Designing a nanobody against a Bosea DUF982 protein

The target is a DUF982 domain-containing protein from Bosea, possibly a single domain of it: MPRHWFSRPVSIEATKSGQYLAVTSVEQAAELLIEWPERSNEWEEAFRSCAAAIHGKGTVIEARSAFEKEAAAANRLILASVG

The starting nanobody, numbered sequentially along its chain: QVQLQESGGGLVQAGGSLRLSCAASERTSDNYVFGWFRQGPGKEREFAAAIYPRYDFTYYADSVKGRFTISRDNDKNTVYLQMNSLKPDDTAVYYCAAEELRRPGLRGRGGKADYWGQGTQVTVSS

Folding the sequences together gives this model.
């Protein structure tokens, strides 16, 4: 099955402070969400949106947006030179 | 309270297949995440597979990806682990586990799920 690639990466702080990761697909985002300890409303929306996109019942754009919001809420989002 | 009972373990030759079942004592809502963990001789318990029924999503450890398939039968409150292309390194006690979705994921807690079965032995001979 082909990956559901983001149009632009979402940059996050990895599992340890000071390491960055560029998240490039819906599948990668979903796997990261599984490992994150927080289970907020933003987490659930991100995971739901990723699963929907993988199953062809939602869009990659929606999944990326929801993942980015969860990353921000979890204090993992990196927005340095790109807004 | 959810009680979990594994079955289907046994002795199988390398390259063979085995299907484990995990029956839940009552119908569980989509609020639960179910997983399989395994513990080989002299090793720590490790994650193998999980299913997120609310999102129809499955996730696997790299060591079993492509060989194992986790699934759930809503009508029977049963979670399955289909194990194909078994290797001697797959020899372990396999535990079914469950955790409420709103809590940290099964993988992220290092096997500290809310509910555990007693385990079923899988032995893969060469």

All structures and binding effects described here are computed, so however reasonable they seem, they are predictions and not measurements.

Q: The first trial makes Tyr52→Phe in the nanobody's CDR2. What happens?

A: The substitution is predicted to strengthen binding. Either ring rests against the target's Ile34 and Phe47, and the nanobody's Arg102 now also touches target Glu44. These greasy neighbours offer a hydroxyl no hydrogen bond, which may explain why removing it helps. Phe52 joins the parent sequence, the design on which each new trial builds.

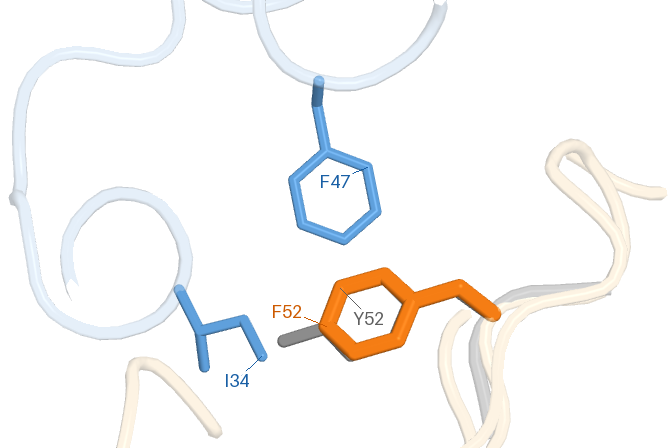
Tyr52→Phe beside target Ile34 and Phe47, with the old side chain gray, the new one orange and the target's residues blue. The close-ups each come from a single predicted structure, whose polar contacts are dashed; the text goes by what most predictions agree on, which may be fewer bonds.

Q: What follows from Tyr59→Val, also in CDR2?

A: A large predicted loss. Tyrosine lies against the target's Glu31 and Ile34, whereas the valine variant cannot be placed reliably on the target. Valine is probably too short to reach this helix. Tyr59 stays.

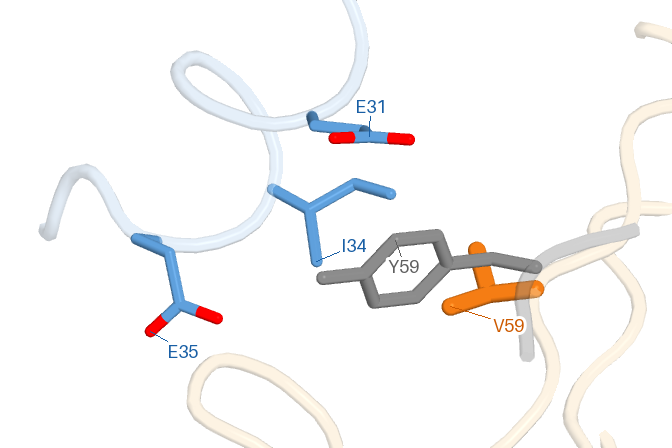
Tyr59→Val with target Glu31, Ile34 and Glu35.

Q: How does Asp56→Asn in CDR2 fare?

A: It is predicted to bind more weakly. The backbone hydrogen bond to target His55 survives, but the packing against that histidine goes. Since the two side chains are similar in shape, the negative charge may be what holds aspartate close. Asp56 is kept.

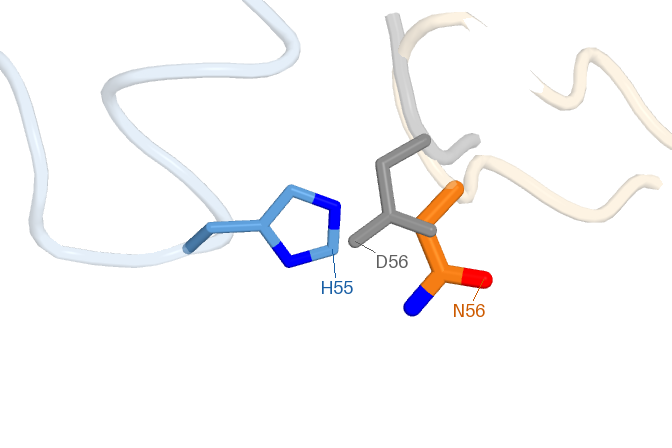
Asp56→Asn next to target His55.

Q: What does Pro104→Tyr do in CDR3?

A: The modelled interface deteriorates. Proline has no consistent target contact here, and tyrosine only grazes the target's Ile34 and Arg39. Elsewhere, nanobody Phe57 trades target Ala51 for Ile34, and nanobody Arg109 gains a salt bridge to Glu35 while Arg102 stops packing on Glu44. Proline's rigidity may help shape the loop, and it is retained.

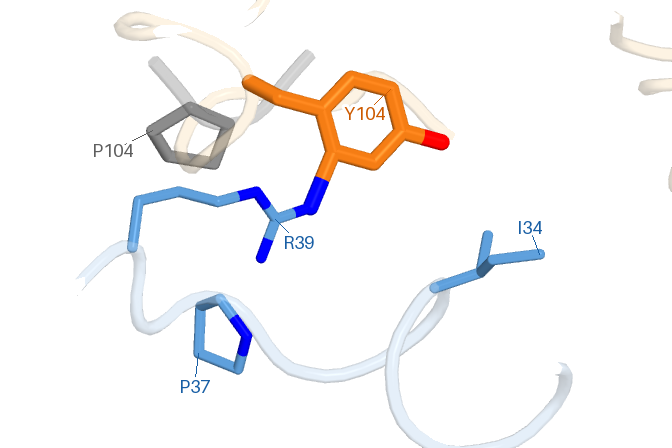
Pro104→Tyr with target Ile34, Pro37 and Arg39.

Q: What is the effect of Leu101→Met in CDR3?

A: This variant is predicted to bind worse. It keeps the backbone hydrogen bond to target Arg39 but loses leucine's packing on target Trp43. Nanobody Phe57 again moves from Ala51 to Ile34, and a salt bridge from framework Lys65 to target Glu31 does not compensate. Branched leucine seems to fit the tryptophan better than flexible methionine does, so Leu101 remains.

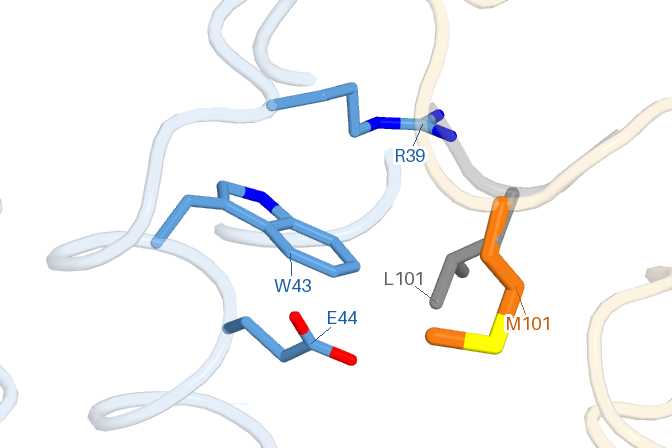
Leu101→Met with target Arg39, Trp43 and Glu44.

Q: What comes of Tyr55→His in CDR2?

A: The modelled interface deteriorates sharply. Tyrosine packs against the target's Phe47 and Arg48, and with histidine no dependable binding arrangement emerges. The smaller, more polar ring is presumably a poor replacement on this surface. The parent sequence keeps Tyr55.

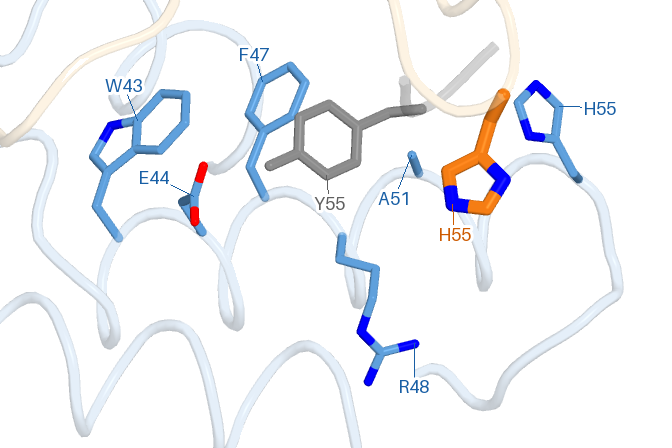
Tyr55→His laid onto the parent's pose, with target Phe47, Arg48 and their neighbours.

Q: How does the nanobody respond to Phe52→Pro?

A: It is predicted to bind far more weakly. The aromatic ring that covers target Ile34 and Phe47 is gone, and the variant's position on the target becomes uncertain. Proline cannot fill the same space and may also distort the backbone of CDR2. Phe52 stays.

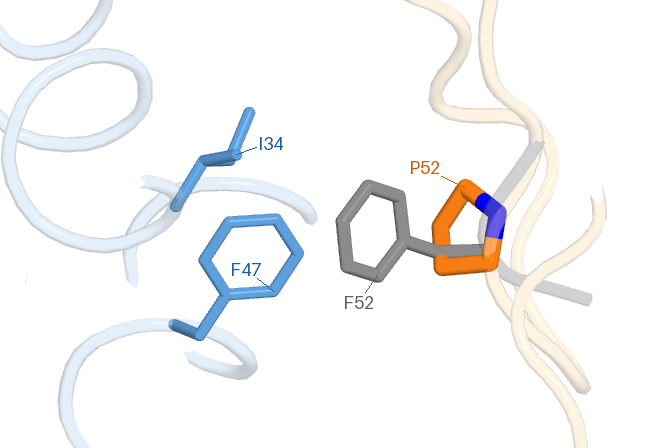
Phe52→Pro laid onto the parent's pose, with target Ile34 and Phe47.

Q: What does Phe57→Trp in CDR2 bring?

A: A predicted loss. Phenylalanine sits in a hydrophobic patch spanning two target helices, made of Ala30, Phe47, Ala51 and Ile54. The tryptophan variant has no reliable placement, suggesting that its fused rings are too broad for the space. It is set aside.

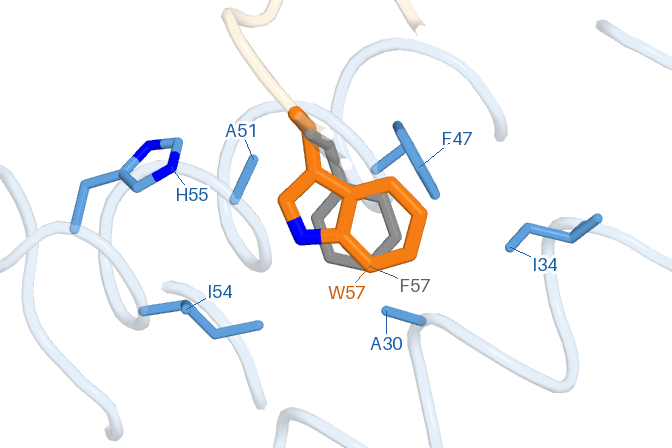
Phe57→Trp among target Ala30, Ile34, Phe47, Ala51, Ile54 and His55.

Q: And Phe57→Tyr?

A: This one is predicted to bind more tightly. Tyrosine keeps the contacts with target Ala30, Phe47 and Ile54, and touches Ile34 in place of Ala51. It preserves the width of the original ring and perhaps sits more snugly, though no new hydrogen bond accounts for the gain. Tyr57 enters the parent sequence.

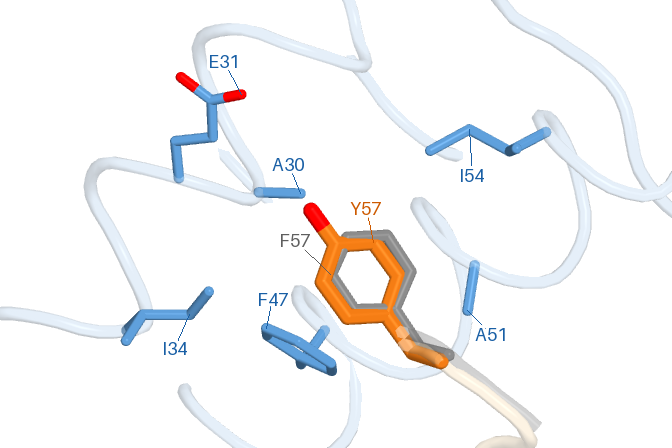
Phe57→Tyr with target Ala30, Glu31, Ile34, Phe47, Ala51 and Ile54.

Q: What happens with Arg54→Val in CDR2?

A: The modelled interface improves. Arginine's salt bridge to target Glu44 gives way to valine packing on target Phe47 and Arg48. The nanobody's neighbouring Tyr55 leaves those residues, gives up a hydrogen bond to Glu44, and settles farther along the helix on Ala51, Ala52 and His55. Covering more nonpolar surface appears to be worth more than the polar bonds lost. Val54 is carried forward.

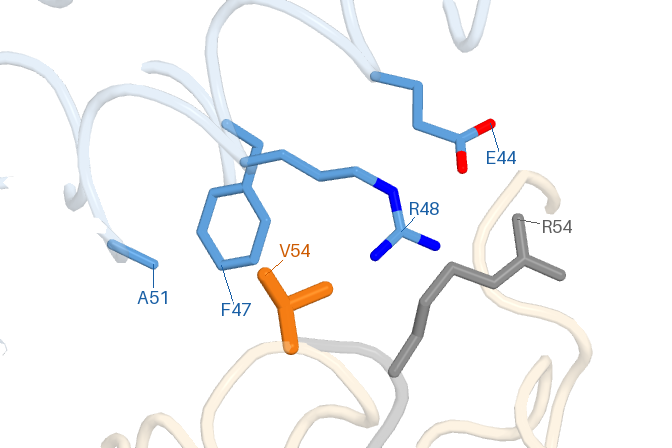
Arg54→Val with target Glu44, Phe47, Arg48 and Ala51.

Q: How does Leu106→Phe in CDR3 turn out?

A: It gives a predicted gain. Neither side chain makes lasting contact with the target. Nanobody Arg102 picks up packing on target Ser40, while nanobody Tyr55 loses a backbone hydrogen bond to target His55. These contacts do not clearly explain the result, which may reflect an indirect effect on the loop's shape. Phe106 is adopted.

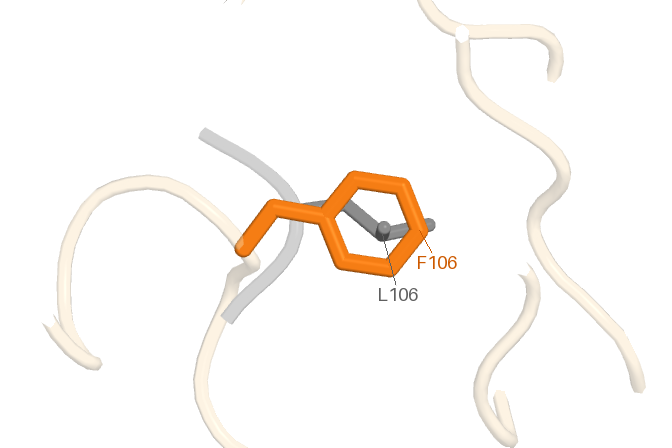
Leu106→Phe, with no target residue near enough to be drawn.

Q: What is the result of Arg102→Gly in CDR3?

A: The substitution is predicted to weaken binding greatly. Arginine hydrogen-bonds to the backbone of target Arg39 and to Asn41, forms a salt bridge with Glu44, and packs along Arg39, Ser40 and Glu44. With glycine, the nanobody finds no convincing position. The long, charged side chain probably anchors CDR3 where a target loop meets a helix. Arg102 stays.

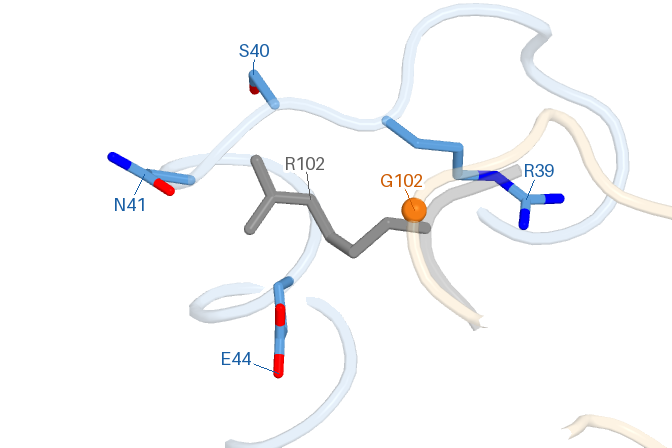
Arg102→Gly laid onto the parent's pose, with target Arg39, Ser40, Asn41 and Glu44.

Q: What difference does Phe52→Trp make?

A: Predicted binding is essentially unchanged. Tryptophan covers target Ile34 and Phe47 as phenylalanine does. However, the nanobody loses the packing of Tyr57 on Ile34 and of Arg102 on Ser40, along with a hydrogen bond from Tyr59 to Glu35. The site seems to accept a larger aromatic ring without rewarding it, and Phe52 is retained.

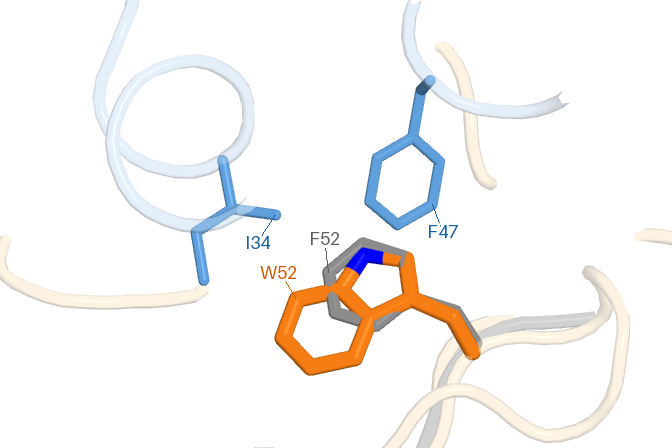
Phe52→Trp beside target Ile34 and Phe47.

Q: Where does Tyr57→Asn lead?

A: To a large predicted loss. In the parent sequence, tyrosine now contacts target Ala30, Ile34, Phe47, Ala51 and Ile54, while the asparagine variant cannot be positioned with any certainty. A small polar amide likely leaves this hydrophobic patch unfilled. Tyr57 remains.

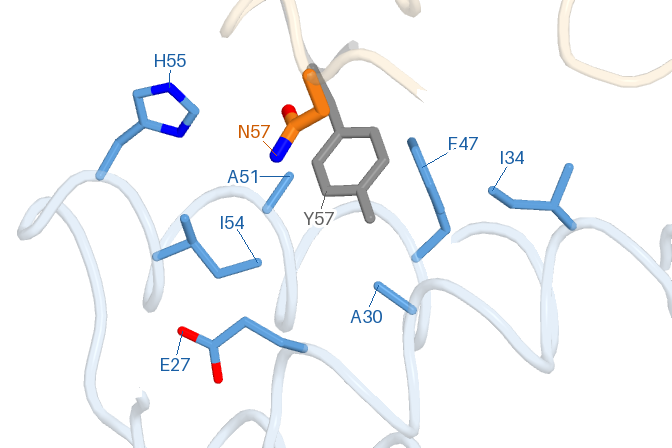
Tyr57→Asn with target Ala30, Ile34, Phe47, Ala51, Ile54 and nearby residues.

Q: How does Tyr55→Phe compare with the parent sequence?

A: It is predicted to bind much worse. Like tyrosine, phenylalanine packs on the target's Ala51, Ala52, His55 and Lys57, and it even adds a backbone hydrogen bond to His55, but the nanobody shifts on the target. The contacts do not explain the loss, although the missing hydroxyl evidently matters to the modelled fit. Tyr55 is kept.

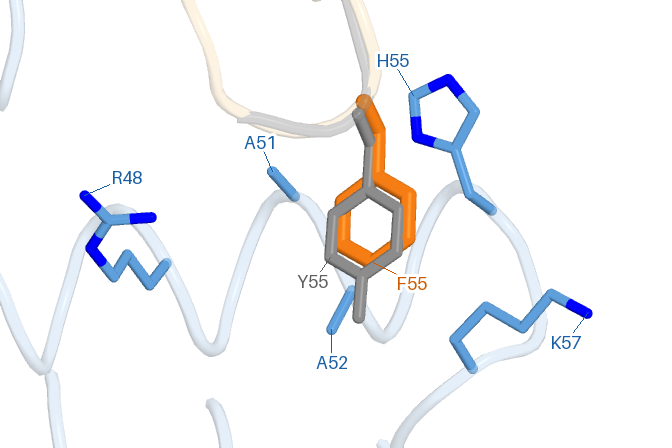
Tyr55→Phe with target Arg48, Ala51, Ala52, His55 and Lys57.

Q: What about Tyr55→Gln?

A: The modelled interface deteriorates severely. Glutamine touches target Ala51 and His55 and makes a backbone hydrogen bond to the latter, but loses Ala52 and Lys57. Together with the histidine and phenylalanine results, this suggests that the position needs both tyrosine's ring and its hydroxyl. The parent sequence is unchanged.

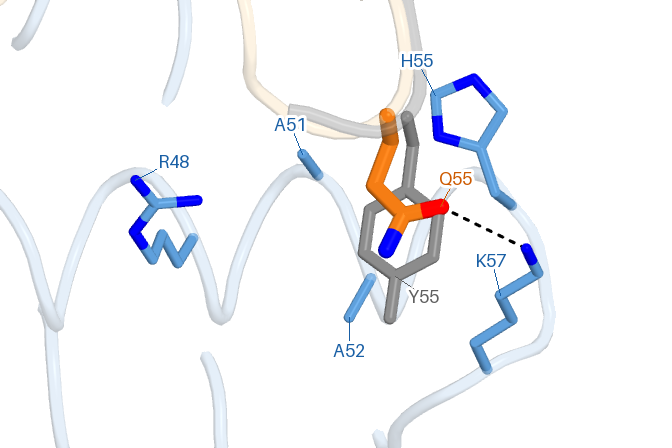
Tyr55→Gln with target Arg48, Ala51, Ala52, His55 and Lys57.

The best design carries Tyr52→Phe + Arg54→Val + Phe57→Tyr + Leu106→Phe. It is predicted to bind far better than the starting nanobody, and its interface is modelled with confidence.

Its sequence: QVQLQESGGGLVQAGGSLRLSCAASERTSDNYVFGWFRQGPGKEREFAAAIFPVYDYTYYADSVKGRFTISRDNDKNTVYLQMNSLKPDDTAVYYCAAEELRRPGFRGRGGKADYWGQGTQVTVSS

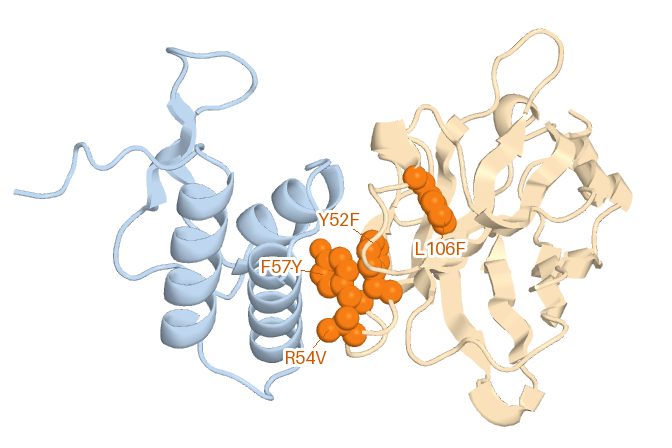
The final complex, with the target pale blue, the nanobody pale orange and the side chains that differ from the start as orange spheres.

Against this target, the predictions favor a CDR2 that covers the hydrophobic surface around target Ile34 and Phe47. Nanobody position 52 suits phenylalanine, with tryptophan about equal, and position 54 does better with compact, nonpolar valine than with arginine. Tyrosine is preferred at 55, toward target Ala51, Ala52 and His55; at 57, between the helices; and at 59, beside target Glu31, Ile34 and Glu35. Aspartate is favored over asparagine at 56.

In CDR3, they favor Leu101 against target Trp43 and Arg102 reaching target Arg39, Asn41 and Glu44. Backbone hydrogen bonds from nanobody residues 101 and 103 to Arg39, and a salt bridge from nanobody Arg107 to Glu35, complete this side of the interface. Pro104, which touches target Pro37 in the final model, and Phe106 may help by shaping the loop.

The changes to avoid, on these predictions, are replacing the CDR2 aromatic rings with small side chains, putting tryptophan at 57 or methionine at 101, removing the side chain of Arg102, and exchanging Tyr55 even for a residue as similar as phenylalanine.